Engineer: How does a nanobody grip a surface where small hydrophobic patches lie among polar side chains and exposed backbone? The target is PilZ, a type IV pilus assembly protein from Pseudomonadota.

Target sequence: MEPIKISFSLADRAALHNHYLPMVKGGGLFVPTKEALNFGDRVQVQVELLSEKQKAAVPGRVVWITPGGAIRSLAQGVGIQIIGEHQPRIQQYFEGLLGDNLLQAPPRACY

Starting nanobody: EVQLVESGGGLVQAGGSLRLSCVASGITVRDSQLAWYRQPPGNERDWVATILGGTTDYADSVKGRFTVSRDNAKNTLYLQMNSLEPEDTATYYCWDLFDRIWGQGTLVTVSS

Co-folded model of the target and the binder:
């Protein structure tokens, strides 16, 4: 089963904090997208971190869907659970960038 | 201690090919997310290609011409560059995302 590839960009660590889902087992990301995705879909997310000038590849599974037009203040997109052989290293990478901000109730780009 | 050492750069005519190598030590290339970046003279470092597990991805400017691969037995990452253009002239760097380590770079010059 081939994963669906999606990409998005985050301007800085504050934007990453708004999209990172620490409550998802193994870590998660909210990915703004208009792609037609379903719960459980396998995805490969390319996250461009503009302030770090880096791209990270994140294998994931859709665990959350925010439909377009349903809530005006929320972006259309999906929440993914980080999965795969390298999930712990990917989680550590993102949580390392966020540092102590993980201890605070973060603003949310989704939901 | 993690080290990445690139090699294989040089002078090549447009339309030619080169294969770059990145030999890793201190990590197992299979267990990391590795990437190639390039820095054209006087410009910022740009993403070229990424490999994680069996999945690869490429910048649009190199898609179809460049292939990233690895040899786990040699603990080495490769970049096969075909149909080279003068715009491909740059110092090419190997990057280990998880350990945040760059190699020293290898210069590729593509002449017209």
């Amino acid at each position: 089963m081939e994963p669906i590839k999606i990409s998005f960009s985050l301007a800085d660590r504050a934007a990453l904090h708004n999209h990172y889902l620490p409550m998802v087992k193994g870590g998660g990301l909210f990915v703004p997208t208009k792609e037609a995705l379903n719960f459980g879909d396998r995805v490969q997310v390319q996250v461009e971190l503009l302030s770090e000038k880096q791209k990270a590849a994140v294998p994931g599974r859709v665990v959350w869907i925010t439909p377009g037009g349903a809530i005006r203040s929320l972006a259309q997109g999906v929440g993914i659970q980080i999965i795969g052989e390298h999930q712990p290293r990917i989680q550590q990478y993102f949580e390392g960038l966020l540092g102590d901000n993980l201890l605070q109730a973060p603003p949310r780009a989704c939901y | 201690e993690v080290q990445l050492v690139e090699s294989g750069g040089g002078l090549v005519q447009a339309g030619g090919s080169l294969r770059l190598s990145c030999v890793a030590s201190g990590i197992t290339v299979r267990d990391s997310q590795l990437a190639w970046y390039r820095q054209p003279p006087g410009n910022e470092r740009d993403w070229v290609a990424t490999i994680l597990g069996g999945t690869t991805d490429y910048a649009d400017s190199v898609k179809g011409r460049f292939t990233v691969s690895r040899d786990n037995a040699k603990n080495t990452l490769y970049l096969q560059m075909n149909s080279l253009e003068p715009e491909d002239t740059a110092t090419y760097y190997c990057w280990d995302l998880f350990d945040r380590i760059w190699g020293q770079g290898t210069l590729v010059t593509v002449s017209s």

Analyst: It has to cover those patches while satisfying the polar groups it buries. All structures and binding effects here are computed, not measured. Numbering runs sequentially along each chain.

Engineer: The first trial is Q33W/F98M. In CDR1, Q33 touches target A56 and A57, hydrogen-bonding to the latter's backbone. In CDR3, F98 rests against target H86, R89 and I90. Any binding penalty?

Analyst: Yes, a large predicted penalty, with no reliable pose. Losing the glutamine's hydrogen bond or the phenyl ring could be responsible.

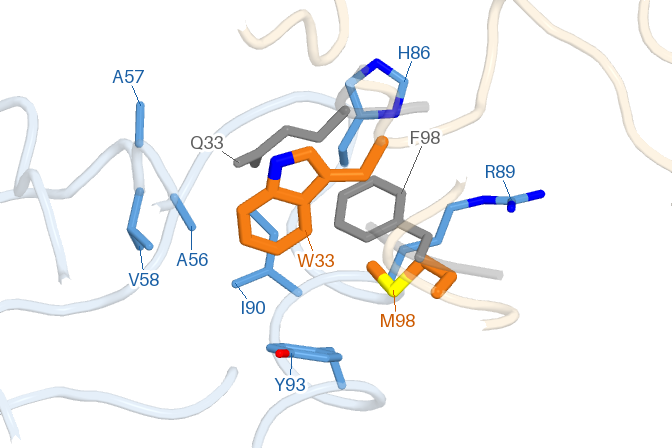
Q33W/F98M near target A56, A57, H86, R89 and I90, with old side chains gray, new ones orange and target residues blue. These views use one predicted model apiece and draw its polar contacts as dashes; only those that persist from model to model count as bonds in the text.

Engineer: L52, in CDR2, contacts target A57, P59 and H86. What is the impact of L52V/F98P?

Analyst: Predicted binding strength decreases, and the placement is uncertain. Valine has less reach, while proline removes the aromatic ring and may distort CDR3.

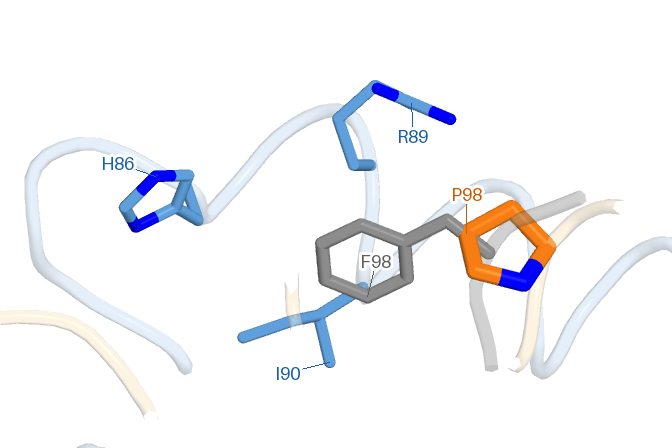
F98P overlaid on the earlier pose, beside target H86, R89 and I90.

Engineer: Rank L52F/F98Q, at those same contacts, against the start.

Analyst: The start is predicted to bind far more strongly. The variant's contacts are unclear, but glutamine may be a poor replacement for a ring against target I90.

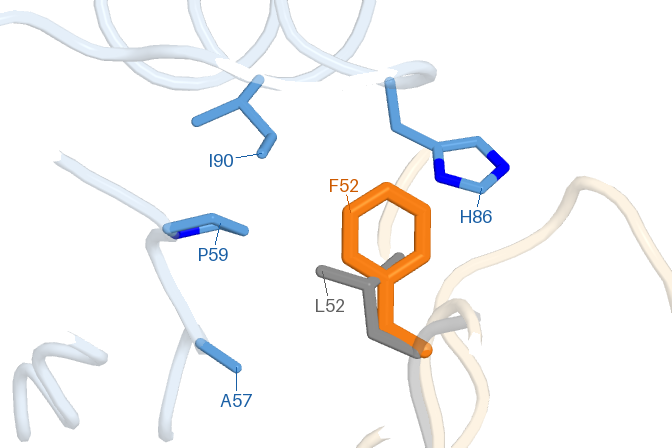
L52F overlaid on the earlier pose, beside target A57, P59, H86 and I90.

Engineer: Binder D31 lies near the like charge of target E85, and binder W95 leans on target Q54. Up, down or flat for D31L/W95G?

Analyst: Down, in the prediction, with no dependable pose. The space left by tryptophan may cost more than any relief from repulsion gains.

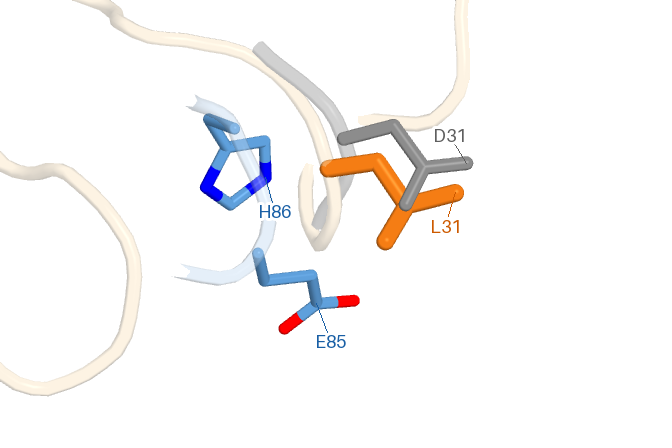
D31L overlaid on the earlier pose, beside target E85 and H86.

Engineer: Binder R30 forms a salt bridge with target E85 and a backbone hydrogen bond to H86. In CDR3, L97 touches target A56 and Y93. Briefly, R30S/L97F and binding?

Analyst: Severely impaired, as modelled, and the pose is unresolved. Serine cannot keep the salt bridge, and phenylalanine may crowd leucine's space.

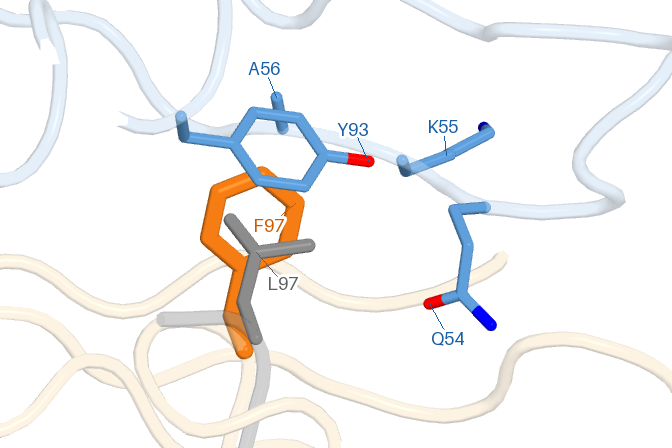
L97F near target Q54, K55, A56 and Y93.

Engineer: Binder T55 sits against target Q44, and binder W95 against target Q54. Any penalty from T55V/W95Q?

Analyst: None; it's a large predicted bonus, and both substitutions carry forward. V55 contacts target P3 as well as Q44, and Q95 hydrogen-bonds to target Q54. Binder R100 also loses its close approach to the like-charged target R13. An amide may suit this polar spot better than tryptophan or glycine, though valine's contribution can't be separated.

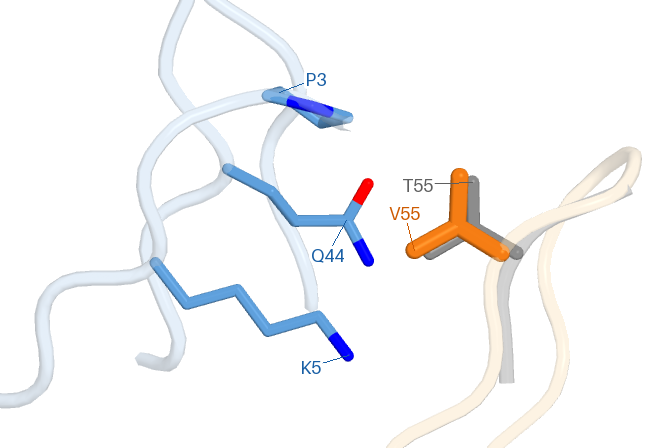
T55V near target P3, K5 and Q44.

Engineer: Binder D31 now makes a backbone hydrogen bond to target R89, while L97 meets target Q54, A56 and Y93. What does D31P/L97Y do?

Analyst: Computed binding strength falls sharply, leaving no trustworthy pose. Proline may bend CDR1 unfavorably, or tyrosine may be too bulky.

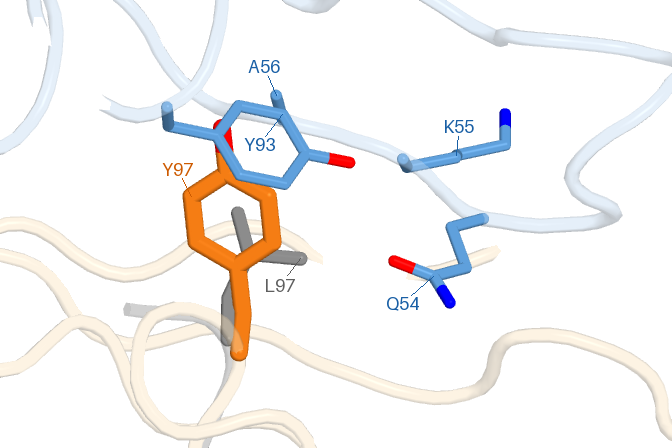
L97Y overlaid on the earlier pose, beside target Q54, A56 and Y93.

Engineer: D31E/F98I changes that same aspartate and the ring on target H86, R89 and I90. Which binds more strongly, this or the best design so far?

Analyst: The best design so far, by a wide predicted margin. The variant can't be placed reliably. Since the charge is conserved and isoleucine is nonpolar, side-chain shape may matter.

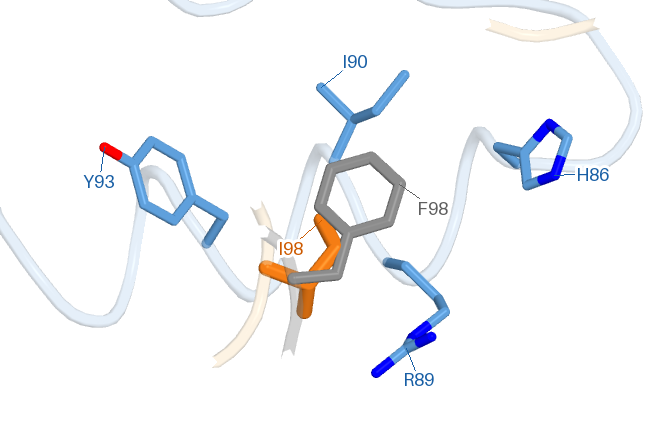
F98I overlaid on the earlier pose, beside target H86, R89, I90 and Y93.

Engineer: Binder S32 grazes target H86 and R89, and binder G53 just reaches that histidine. Up, down or flat for S32W/G53L?

Analyst: Far down, by computation, with no clear pose. These small loop residues may occupy places with little spare room.

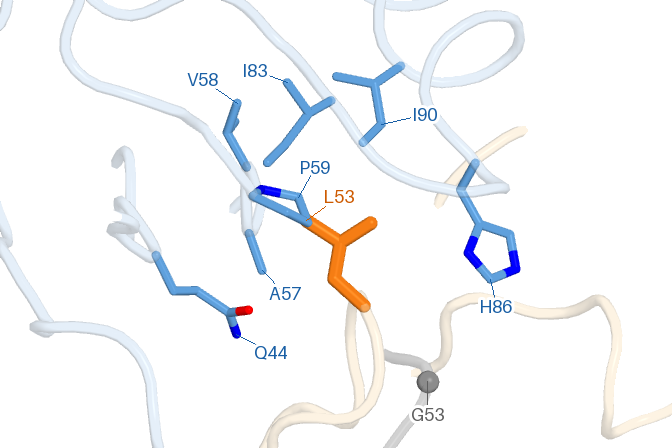
G53L overlaid on the earlier pose, beside target P59, H86 and I90.

Engineer: L97Y/D99V replaces the leucine on target Q54, A56 and Y93, and the aspartate salt-bridged to target R89. Its effect, briefly?

Analyst: It greatly impairs predicted binding. The new contacts are uncertain, but valine cannot pair with arginine, and tyrosine may again be oversized.

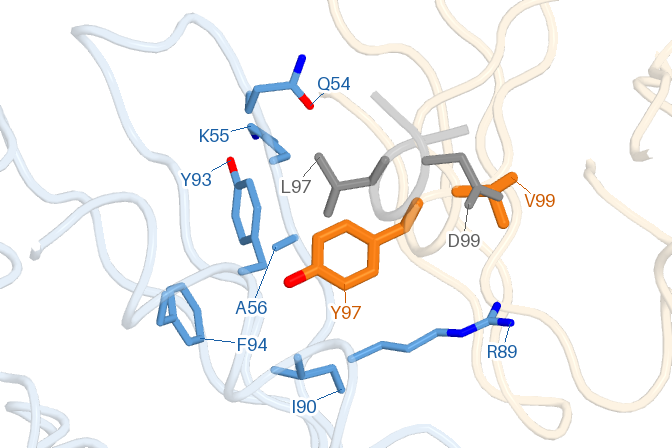
L97Y/D99V near target Q54, A56, R89 and Y93.

Engineer: Binder Q33 still touches target A56 and A57 and bonds to the backbone there. Binder D57 hydrogen-bonds to target Q46. Does Q33M/D57M carry a penalty?

Analyst: No, predicted binding improves, and both are kept. M33 touches target A56, while M57 lies across target Q46, K55 and A57. Framework Y37 gains contact with target K53 and hydrogen bonds to the K53 and Q54 backbone. The binder loses backbone hydrogen bonds from R30 to target H86 and from T56 to target K5, plus L97's contact with target Y93. Flexible, nonpolar methionines may cover the strand surface well enough to compensate.

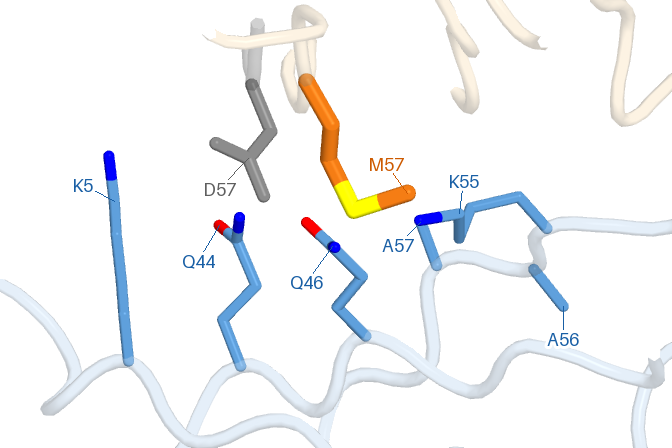
D57M near target Q46, K55 and A57.

Engineer: Binder L52 now rests on target H86 and I90, with G53 skimming the histidine. Identify the impact of L52R/G53Y.

Analyst: Expected binding strength drops steeply, and no convincing pose emerges. Arginine brings charge to a partly hydrophobic patch, and tyrosine may crowd the loop.

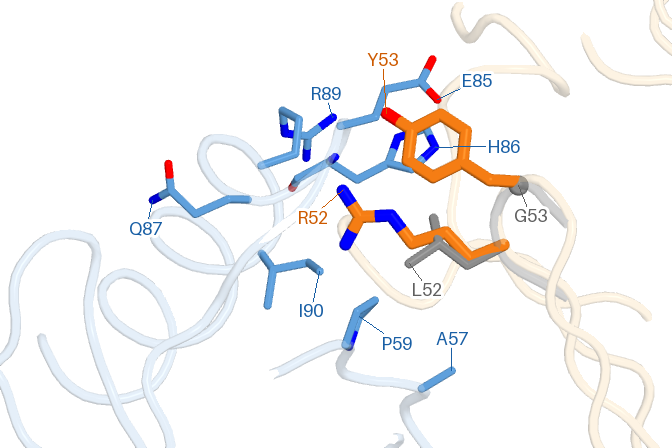
L52R/G53Y overlaid on the earlier pose, beside target P59, H86 and I90.

Engineer: G53Q/F98Q replaces that glycine and the ring now against target R89, I90 and Y93. How does it rank?

Analyst: The best design so far is predicted to be much stronger. The variant's placement is doubtful; it may miss glycine's flexibility, the ring's broad face, or both.

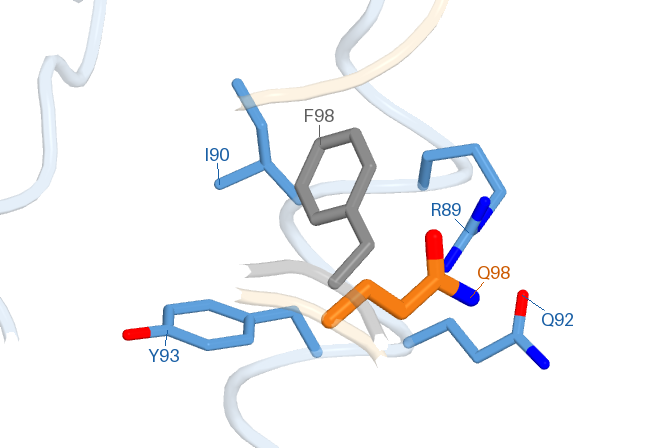
F98Q overlaid on the earlier pose, beside target R89, I90 and Y93.

Engineer: V55I/F98W changes the same ring and the valine on target Q44. Up, down or flat?

Analyst: Up, as predicted binding goes, and both carry forward. I55 reaches target P59 alongside Q44, and W98 keeps target R89, I90 and Y93. Framework W47 gains target Q46, while Y37 loses its packing against target K53 and its bond to the Q54 backbone. Both substitutions enlarge a side chain while keeping its character, which plausibly fills the interface better.

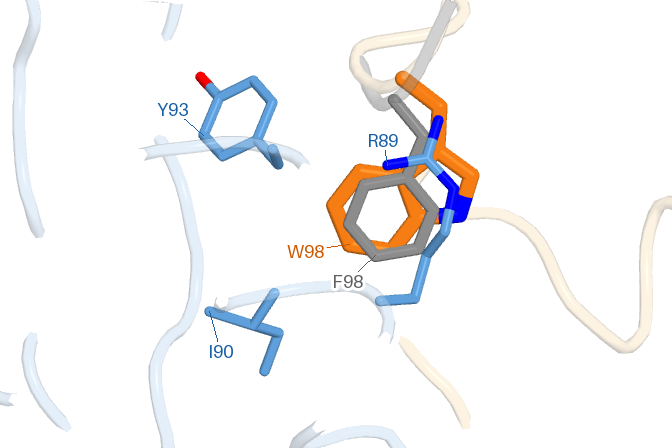
F98W near target R89, I90 and Y93.

Engineer: Binder L97 contacts target Q54 and A56, with a backbone hydrogen bond to Q54. Binder G53 still grazes target H86. In short, G53K/L97E?

Analyst: Modelled binding is badly impaired, with no settled pose. Burying glutamate in leucine's place would probably be costly, and lysine may not fit.

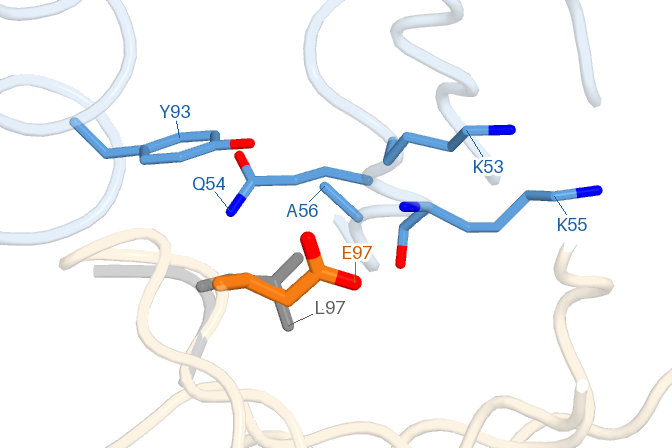
L97E overlaid on the earlier pose, beside target Q54, A56 and Y93.

Engineer: Binder T50 hydrogen-bonds to the backbone of target K55, and M57 covers target Q46, K55 and A57. Any penalty from T50I/M57E?

Analyst: Yes, a large predicted one, and the nanobody sits differently. I50 meets target H86 and R89, and E57 meets that arginine too. Removing the hydroxyl and restoring a negative charge may undo the hold on the strand.

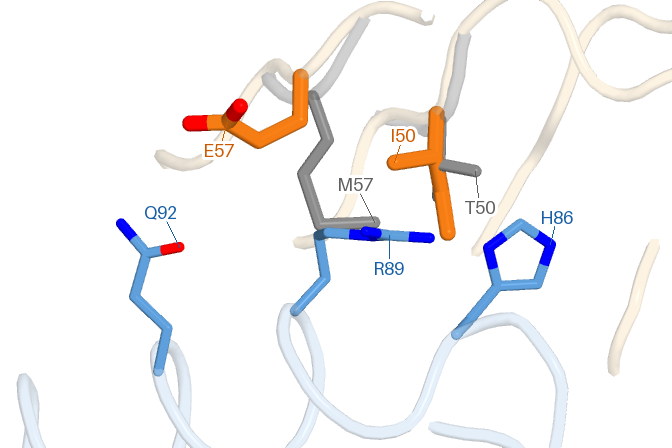
T50I/M57E near target H86, R89 and Q92, with the earlier binder overlaid on the variant's pose.

Engineer: L52D/G53L replaces the leucine on target H86 and I90 and its neighboring glycine. What happens to binding strength?

Analyst: It decreases greatly in the prediction, and the contacts can't be assigned. Aspartate probably suits the hydrophobic contact poorly, and added bulk next door may compound that.

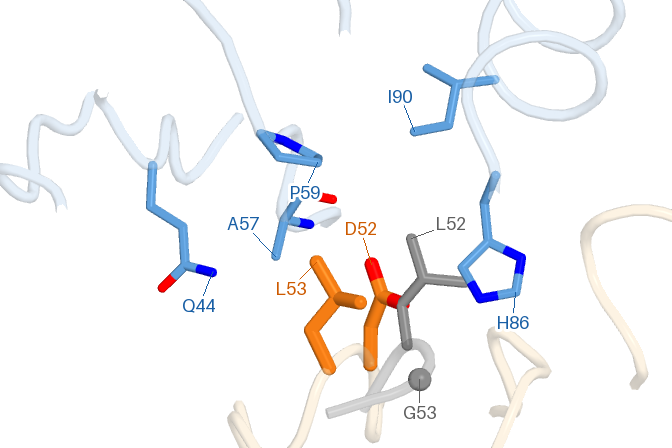
L52D/G53L near target A57, P59, H86 and I90.

Engineer: Binder R30 and D31 now only brush target H86. Rank R30M/D31S against the best design so far.

Analyst: Their predicted binding looks equivalent, so the substitutions aren't kept. M30 and S31 also just skim target H86, suggesting these positions are peripheral in this pose.

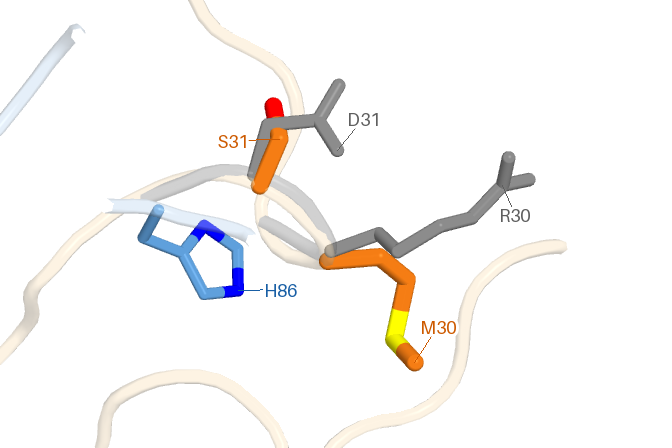
R30M/D31S near target H86.

Engineer: Which design is best overall?

Analyst: The one carrying Q33M/T55I/D57M/W95Q/F98W. It is predicted to bind far better than the start, with a confidently modelled interface, although binder R100 again lies near target R13.

Final sequence: EVQLVESGGGLVQAGGSLRLSCVASGITVRDSMLAWYRQPPGNERDWVATILGGITMYADSVKGRFTVSRDNAKNTLYLQMNSLEPEDTATYYCQDLWDRIWGQGTLVTVSS

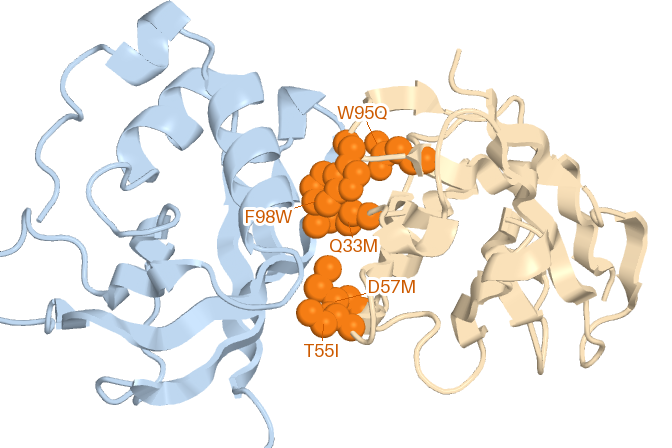
The final complex, with the target pale blue, the binder pale orange and side chains that differ from the start as orange spheres.

Engineer: What does this target want from a binder?

Analyst: Over the target's strands, the predictions favor nonpolar binder side chains: M33, I55, M57 and L97, supported by W47. They also favor polar partners for the backbone of target K53 and K55, supplied by binder Y37, T50 and Q95. On the helical side, they favor binder L52 against target H86 and I90, and a large aromatic at binder position 98 against target R89, I90 and Y93.

In the binder, they disfavor replacing G53, losing the aromatic ring at 98, placing aromatic or charged residues at 52 or 97, and combining loss of the T50 hydroxyl with an acid at 57. Every trial pairs two substitutions, so each single-position preference remains an inference.